# Mutating a minibinder against an Acidobacteriota DUF433 domain-containing protein

Target sequence: MASLDWTQCPAVESVPGKRSGAWVFRDTRTPVSVVFENLEAGATISEVMEWFHLSHEQVTAVLEFAARSLDAPPGMQAPALAVDAHTLR

Starting binder: SEREILRRMDEFLRLAREAGPDLAARKRVAQAMAEAMKAYYRSLGGEPEDLAYADGHAKAAVTLGQKNPGVSFLTVIRRNFDRLLRFVRQLQ

Structure prediction before any mutation:
Amino acid sequence: MASLDWTQCPAVESVPGKRSGAWVFRDTRTPVSVVFENLEAGATISEVMEWFHLSHEQVTAVLEFAARSLDAPPGMQAPALAVDAHTLR
Amino acid sequence: SEREILRRMDEFLRLAREAGPDLAARKRVAQAMAEAMKAYYRSLGGEPEDLAYADGHAKAAVTLGQKNPGVSFLTVIRRNFDRLLRFVRQLQ
Repeated sequence: MASLDWTQCPAVESVPGKRSGAWVFRDTRTPVSVVFENLEAGATISEVMEWFHLSHEQVTAVLEFAARSLDAPPGMQAPALAVDAHTLR
Repeated sequence: SEREILRRMDEFLRLAREAGPDLAARKRVAQAMAEAMKAYYRSLGGEPEDLAYADGHAKAAVTLGQKNPGVSFLTVIRRNFDRLLRFVRQLQ
């Protein structure tokens, strides 16, 4: 079963001691899940941005990552589908 | 304490049912739940960003209840409470 490898998404992080290592937007304490949960419930991107103090770039980055990851066949979600944040900088 | 906030869940659910379609009552319930959760966050040493997260969910609950007439406000409040409680459990 294919799963998202969030280590490949430069907009997010999992840090021990920050929300028990849950996936949050980089440099925030805001869970990534809040984007998916609220969009699923009918919120617009603009509303999620306003309610949770996220940038358009943050919201679209996680959506784009999920879309690209799901387009890859199972077992083909190698790092080549995501660019290391250190490499991009 | 967590036991106190869990006991208050029944109160919030009852108030959500009583609010029905009344927007002002819905706002009061969503805000009351956010304030209760923020008080609990503060008692655990929550950061200001953690408090803002609770306020975000209050705004979401009201707006999403208006957008989705087929989803009861009771369901919205229950989901919101569960998300906030999960968040509190992760502060430690």

All structures and binding outcomes here are computed predictions, and none comes from an experiment.

## K67H/N68W/Q90Y

K67H/N68W/Q90Y scores below the starting design, our first baseline. Binder Lys67 and Asn68 hydrogen-bond to the target backbone at Gly42 and Ala41, and the lysine also pairs with target Glu47. Their replacements keep none of this, and Tyr90 loses the backbone bonds to target Ser20.

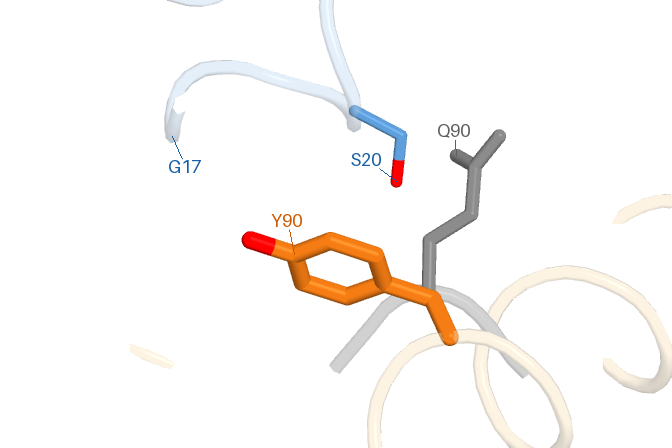
Q90Y near target Gly17 and Ser20, with the old binder overlaid on the new pose: old side chain gray, new orange, target residues blue. Here and below, any dashes link polar atoms that lie close in one sampled model; the description keeps to bonds found in a majority of the models.

## M9R/F87E/Q90S

By the model, M9R/F87E/Q90S is far more likely to bind, and it becomes the baseline. Binder Glu87 trades aromatic packing for a salt bridge with target Arg19, which binder Tyr41 and Tyr53 now also contact. The new Ser90 hydrogen-bonds to target Ser20, while Arg9 has no lasting target contact. Their contributions cannot be separated.

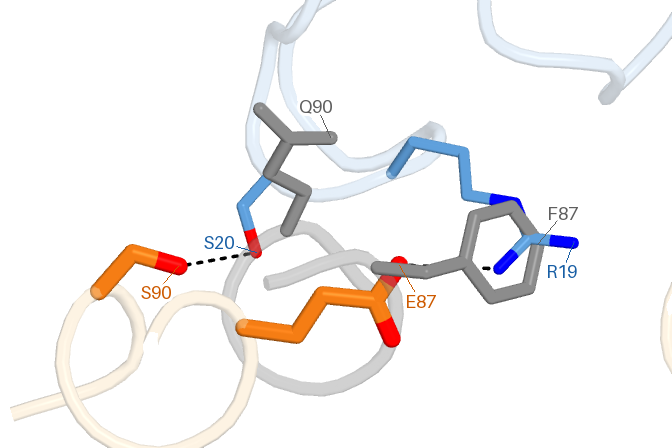
Q90S and F87E beside target Arg19 and Ser20, with the old binder overlaid.

## Y41W/A60M/T63Q

Y41W/A60M/T63Q is expected to hurt badly. The model finds no reliable pose, so the new contacts are unknown. In the baseline, binder Ala60 and Thr63 lie against target Trp51, where longer side chains may not fit.

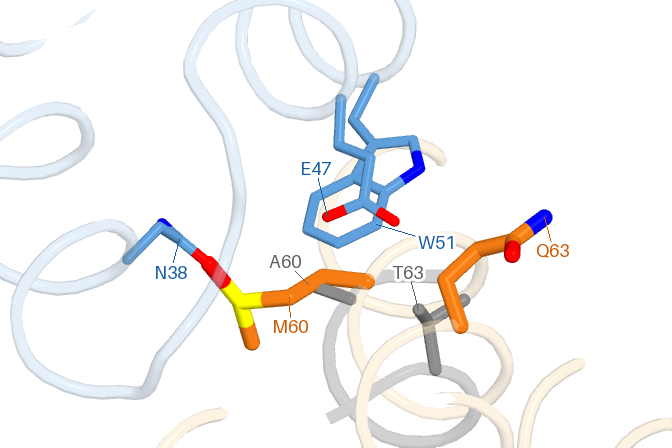
A60M and T63Q with target Asn38, Glu47 and Trp51.

## Y41W/Y53F/R86A

Y41W/Y53F/R86A scores far below the baseline. Binder Phe53 preserves the tyrosine's packing, but Trp41 loses hold of target Arg19, and Ala86 gives up a marginal contact with target Glu37. A salt bridge from binder Arg79 to target Glu40 also disappears, so the cost may be spread out.

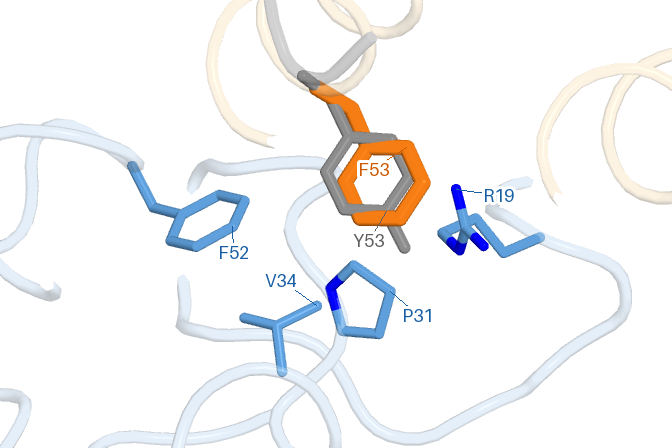
Y53F among target Arg19, Pro31, Val34 and Phe52.

## E47S/A52S

The prediction for E47S/A52S is a much less stable complex. In a binder loop, Ser47 only grazes target Arg29, against which the glutamate rested. Binder Ser52 gains a hydrogen bond to target His53, apparently too little to offset this and the lost contacts of binder Tyr41 and Arg79.

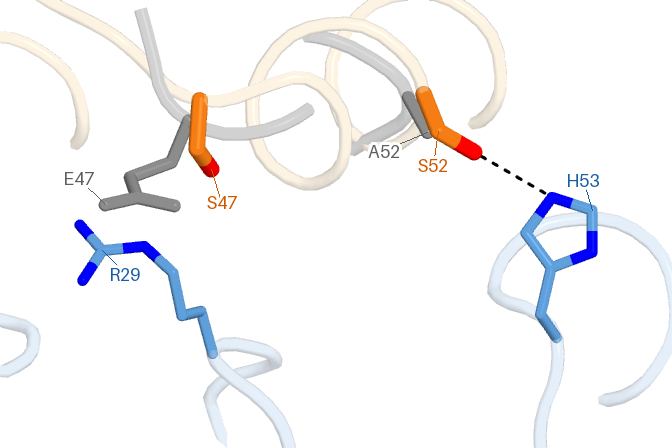
A52S and E47S with target Arg29 and His53.

## H57S/K67S/E87Q

H57S/K67S/E87Q makes binding much less likely, by the model. The serines seem too short: one scarcely reaches target Phe52, and the other loses target Gly42 and Glu47. Neutral binder Gln87 still touches target Arg19 but cannot form a salt bridge.

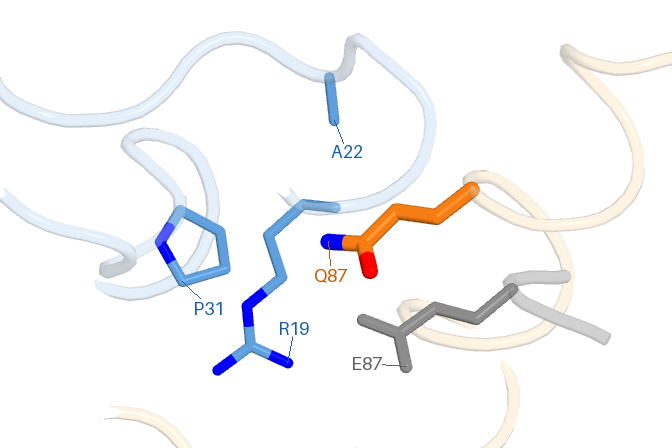
E87Q near target Arg19, Ala22 and Pro31.

## E49D/E87Y

E49D/E87Y is expected to hurt. Binder Asp49, one carbon shorter than glutamate, keeps target Arg29 but loses Thr28. The new Tyr87 replaces a salt bridge with packing against target Arg19 and Pro31 and a bond to Arg29's backbone, while binder Tyr41 and Ser90 lose hydrogen bonds.

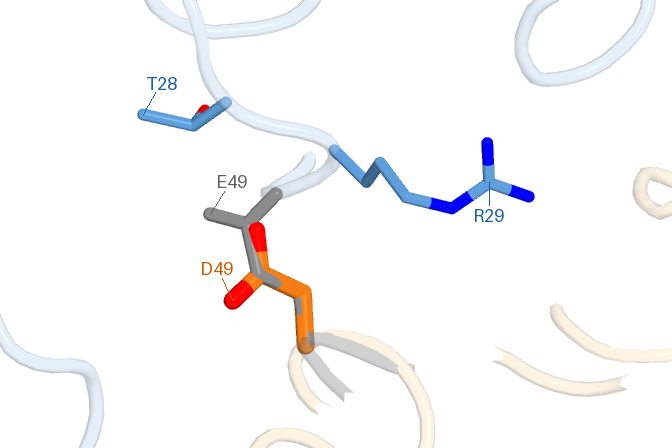
E49D beside target Thr28 and Arg29.

## E49R/D50T/Y53T

E49R/D50T/Y53T is predicted to destabilize the complex greatly. Binder Asp50's salt bridges to target Arg19 and Arg29 give way to a hydrogen bond, and the new Arg49 approaches target Lys18. This positive patch probably favors acids. Binder Thr53 also only skims the surface that tyrosine covered.

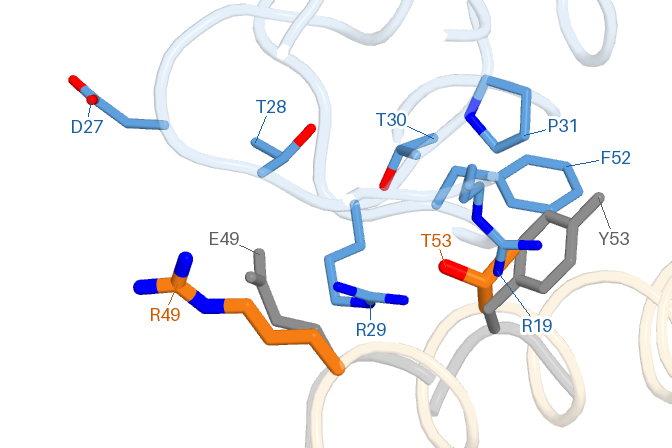
Y53T and E49R with target residues including Arg19, Arg29, Pro31 and Phe52.

## Y41L/G56A/H57R

Y41L/G56A/H57R scores below the baseline. Binder Ala56 settles against target Trp51 and Phe52, and binder Arg57 exchanges ring packing for a salt bridge with target Glu37. Losses apparently outweigh these gains, including binder Tyr41's hold on target Arg19.

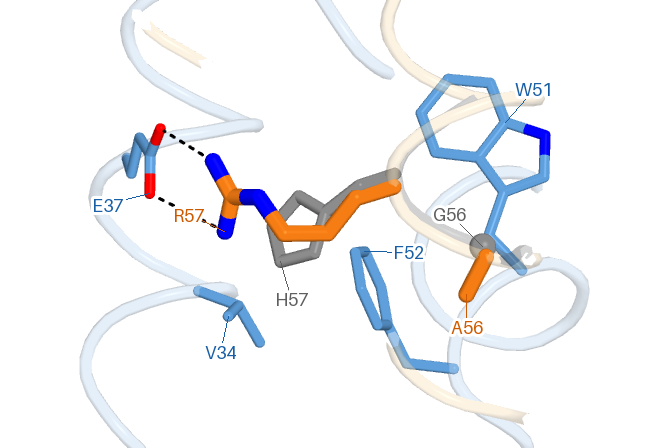
H57R and G56A with target Val34, Glu37, Trp51 and Phe52.

## N80H/E87F

N80H/E87F is expected to help, and both mutations join the baseline. Restored binder Phe87 covers target Arg19 and Pro31 and bonds to that arginine through its own backbone. Binder Glu49 regains a hydrogen bond to target Thr30. Packing may serve better than charge at 87, although binder His80, which brushes target Asn38, could contribute.

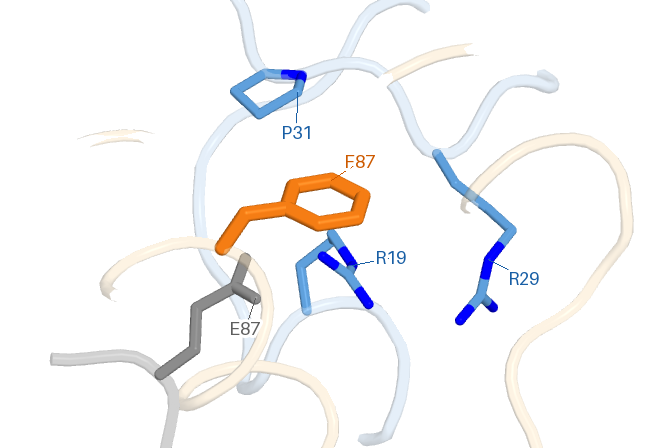
E87F with target Arg19, Arg29 and Pro31, with the old binder overlaid.

## L84M/S90H

With L84M/S90H, predicted binding is essentially unchanged, and the baseline stays. Neither residue at binder position 84 steadily contacts the target. The new His90 loses target Arg19 but keeps a backbone bond to target Ser20, suggesting some tolerance here.

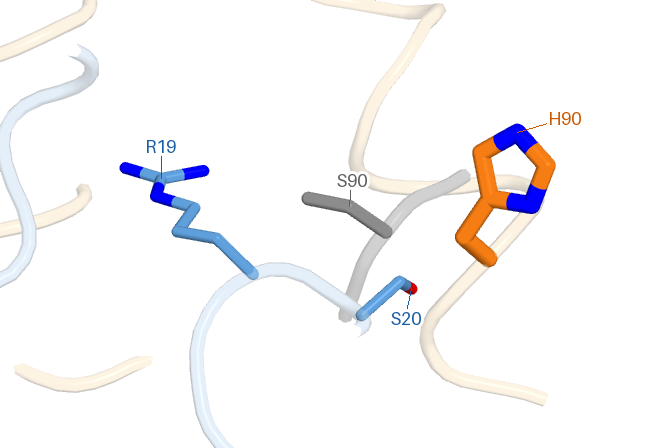
S90H beside target Arg19 and Ser20.

## E49D/K67H/L91M

E49D/K67H/L91M is far less likely to bind, by the model. Binder Asp49 loses the target's Thr28–Thr30 loop, suggesting that reach matters as well as charge. Binder His67 offers target Glu47 only a hydrogen bond in place of a salt bridge, and binder Met91 hardly meets target Arg19.

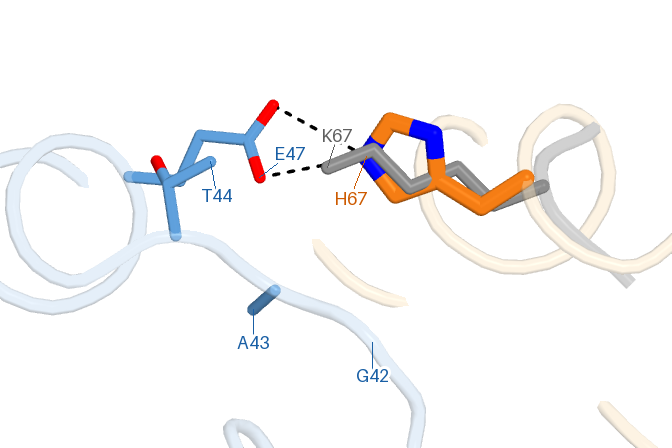
K67H near target Gly42, Ala43, Thr44 and Glu47.

## K59A/L64Q/S90H

K59A/L64Q/S90H scores far below the baseline. Binder Ala59 still meets target Trp51, and S90H was tolerated alongside L84M, so suspicion falls on L64Q. Leucine fills a largely nonpolar patch of target Ala41, Gly42, Ala43 and Trp51, of which polar glutamine retains only Ala41.

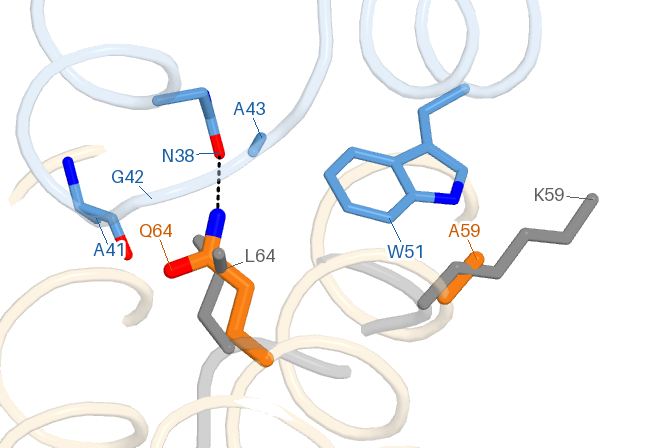
L64Q and K59A with target Asn38, Ala41–Ala43 and Trp51.

## Y53M/S90Y

A less stable complex is predicted for Y53M/S90Y. Binder Tyr53 spans target Pro31, Val34 and Phe52, whereas methionine reaches only the proline, so a broad ring probably fits better. The new Tyr90 rests on target Arg19 and Ser20 without the earlier hydrogen bonds.

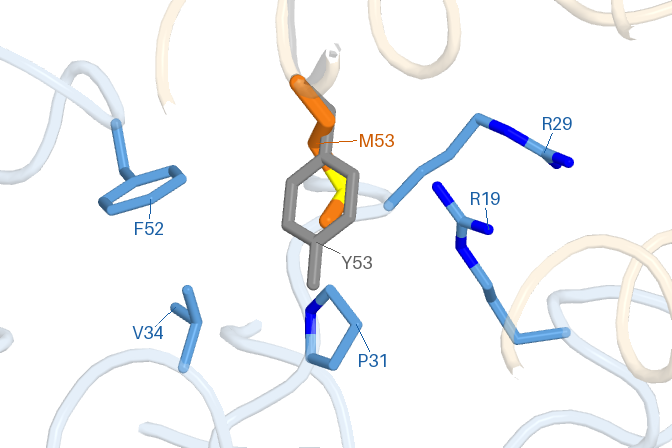
Y53M among target Arg19, Arg29, Pro31, Val34 and Phe52.

## F87R/L91M

F87R/L91M is expected to hurt. Binder Arg87 bonds to the backbone of target Arg29, but brings like charges together and abandons the packing on target Arg19 and Pro31. Binder Met91 also loses leucine's contact with that same Arg19.

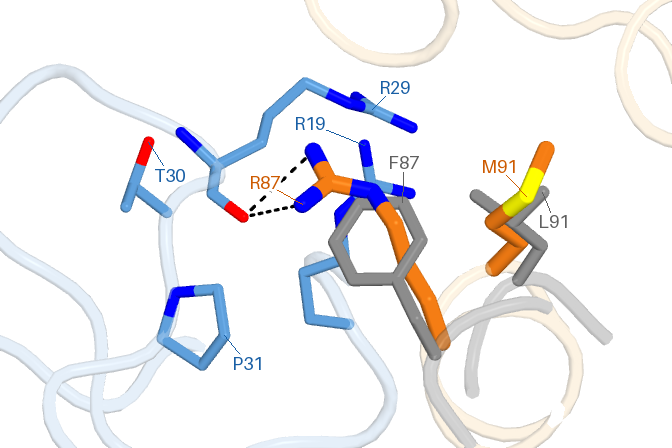
F87R and L91M with target Arg19 and Arg29–Pro31.

## L64Q/F87Q/S90R

The model makes L64Q/F87Q/S90R much less likely to bind. Binder Gln64 again keeps only target Ala41, strengthening the case for leucine without isolating it. Binder Gln87 stops packing against target Arg19, while the new Arg90 preserves the backbone bonds to target Ser20.

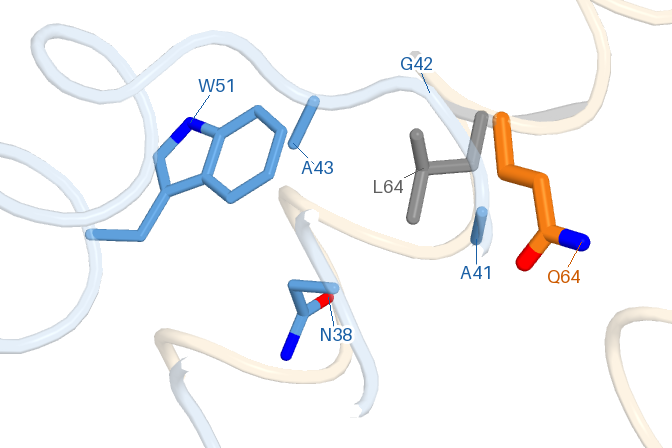
L64Q beside target Asn38, Ala41–Ala43 and Trp51.

## E49R/N68L/R86P

E49R/N68L/R86P is predicted to be strongly destabilizing. In the binder, Arg49 loses the target's Thr28–Thr30 loop, Leu68 loses the hydrogen bond to target Ala41, and Pro86 loses the salt bridge to target Glu37. Proline may also distort helix 4.

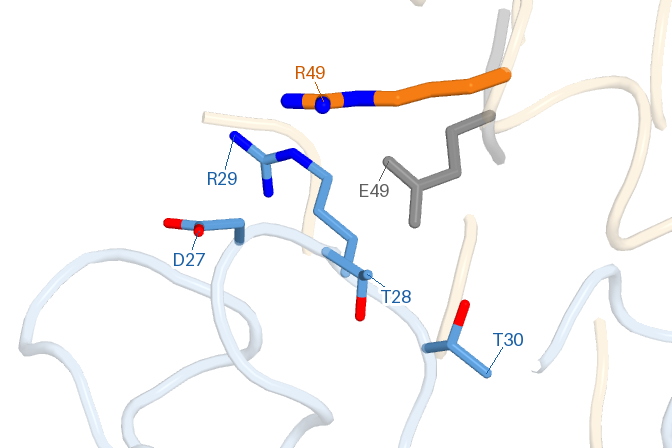
E49R next to target Asp27, Thr28, Arg29 and Thr30.

## D50M/R83A/R86H

D50M/R83A/R86H scores far below the baseline. Binder Met50 cannot form aspartate's salt bridges with target Arg19 and Arg29, and target Glu37 loses both its arginine partners. Stripping charge pairs from both sites plausibly explains the drop.

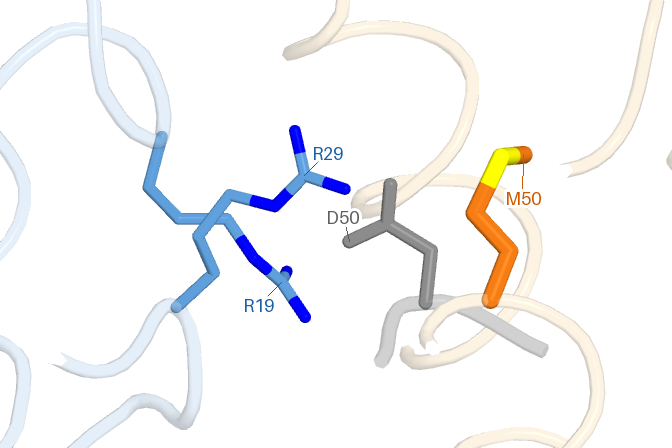
D50M with target Arg19 and Arg29.

## R83A/F87I/V88A

R83A/F87I/V88A is predicted to stabilize the complex and becomes the baseline. Binder Ile87 keeps the packing on target Arg19 and Pro31, so a ring seems unnecessary. The new Ala83 gives up a salt bridge to target Glu37, but binder Arg86 still supplies one, and Ala88 makes no lasting target contact. The contacts do not explain the gain.

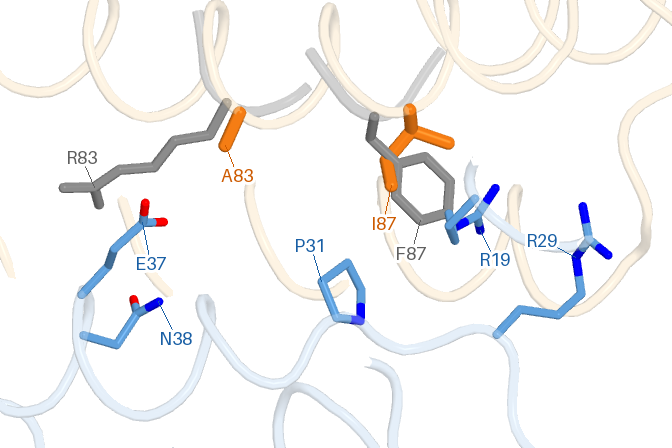
F87I and R83A with target Arg19, Arg29, Pro31, Glu37 and Asn38.

## What the target wants from a binder

The best design carries M9R/N80H/R83A/F87I/V88A/Q90S and scores far above the start, with a confidently modelled interface.

Final binder: SEREILRRRDEFLRLAREAGPDLAARKRVAQAMAEAMKAYYRSLGGEPEDLAYADGHAKAAVTLGQKNPGVSFLTVIRRHFDALLRIARSLQ

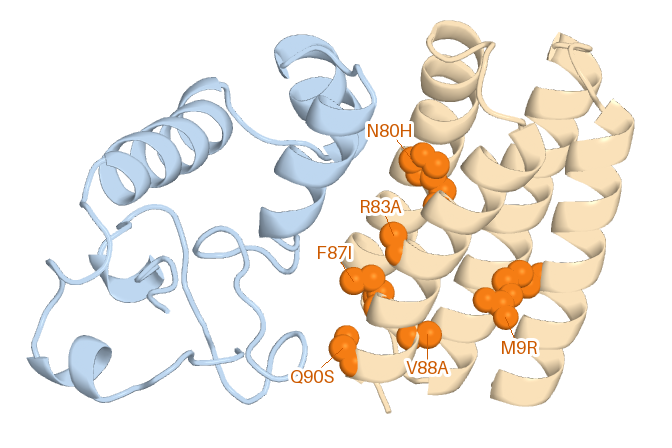
The final complex, target pale blue and binder pale orange, with side chains that differ from the start as orange spheres.

Every mutant combines mutations, so preferences at single positions are inferences. Binder helix 3 carries most of the interface. There the predictions favor Glu49 reaching the target's Thr28–Thr30 loop, Asp50 pairing with target Arg19 and Arg29, and rings at 53 and 57 against target Phe52. Around target Trp51, they favor compact residues at binder positions 60 and 63 and nonpolar leucine at 64. Binder Lys67 and Asn68 secure the nearby target backbone, with the lysine also pairing with target Glu47.

On helix 4, the predictions favor Arg86 opposite target Glu37 and a hydrophobic isoleucine or phenylalanine at 87. Serine suits position 90, though histidine appears tolerated. They disfavor positive charge at 49 or 87, removing the acids at 47 or 50, shorter reach at 49 or 67, polar glutamine at 64, and proline at 86.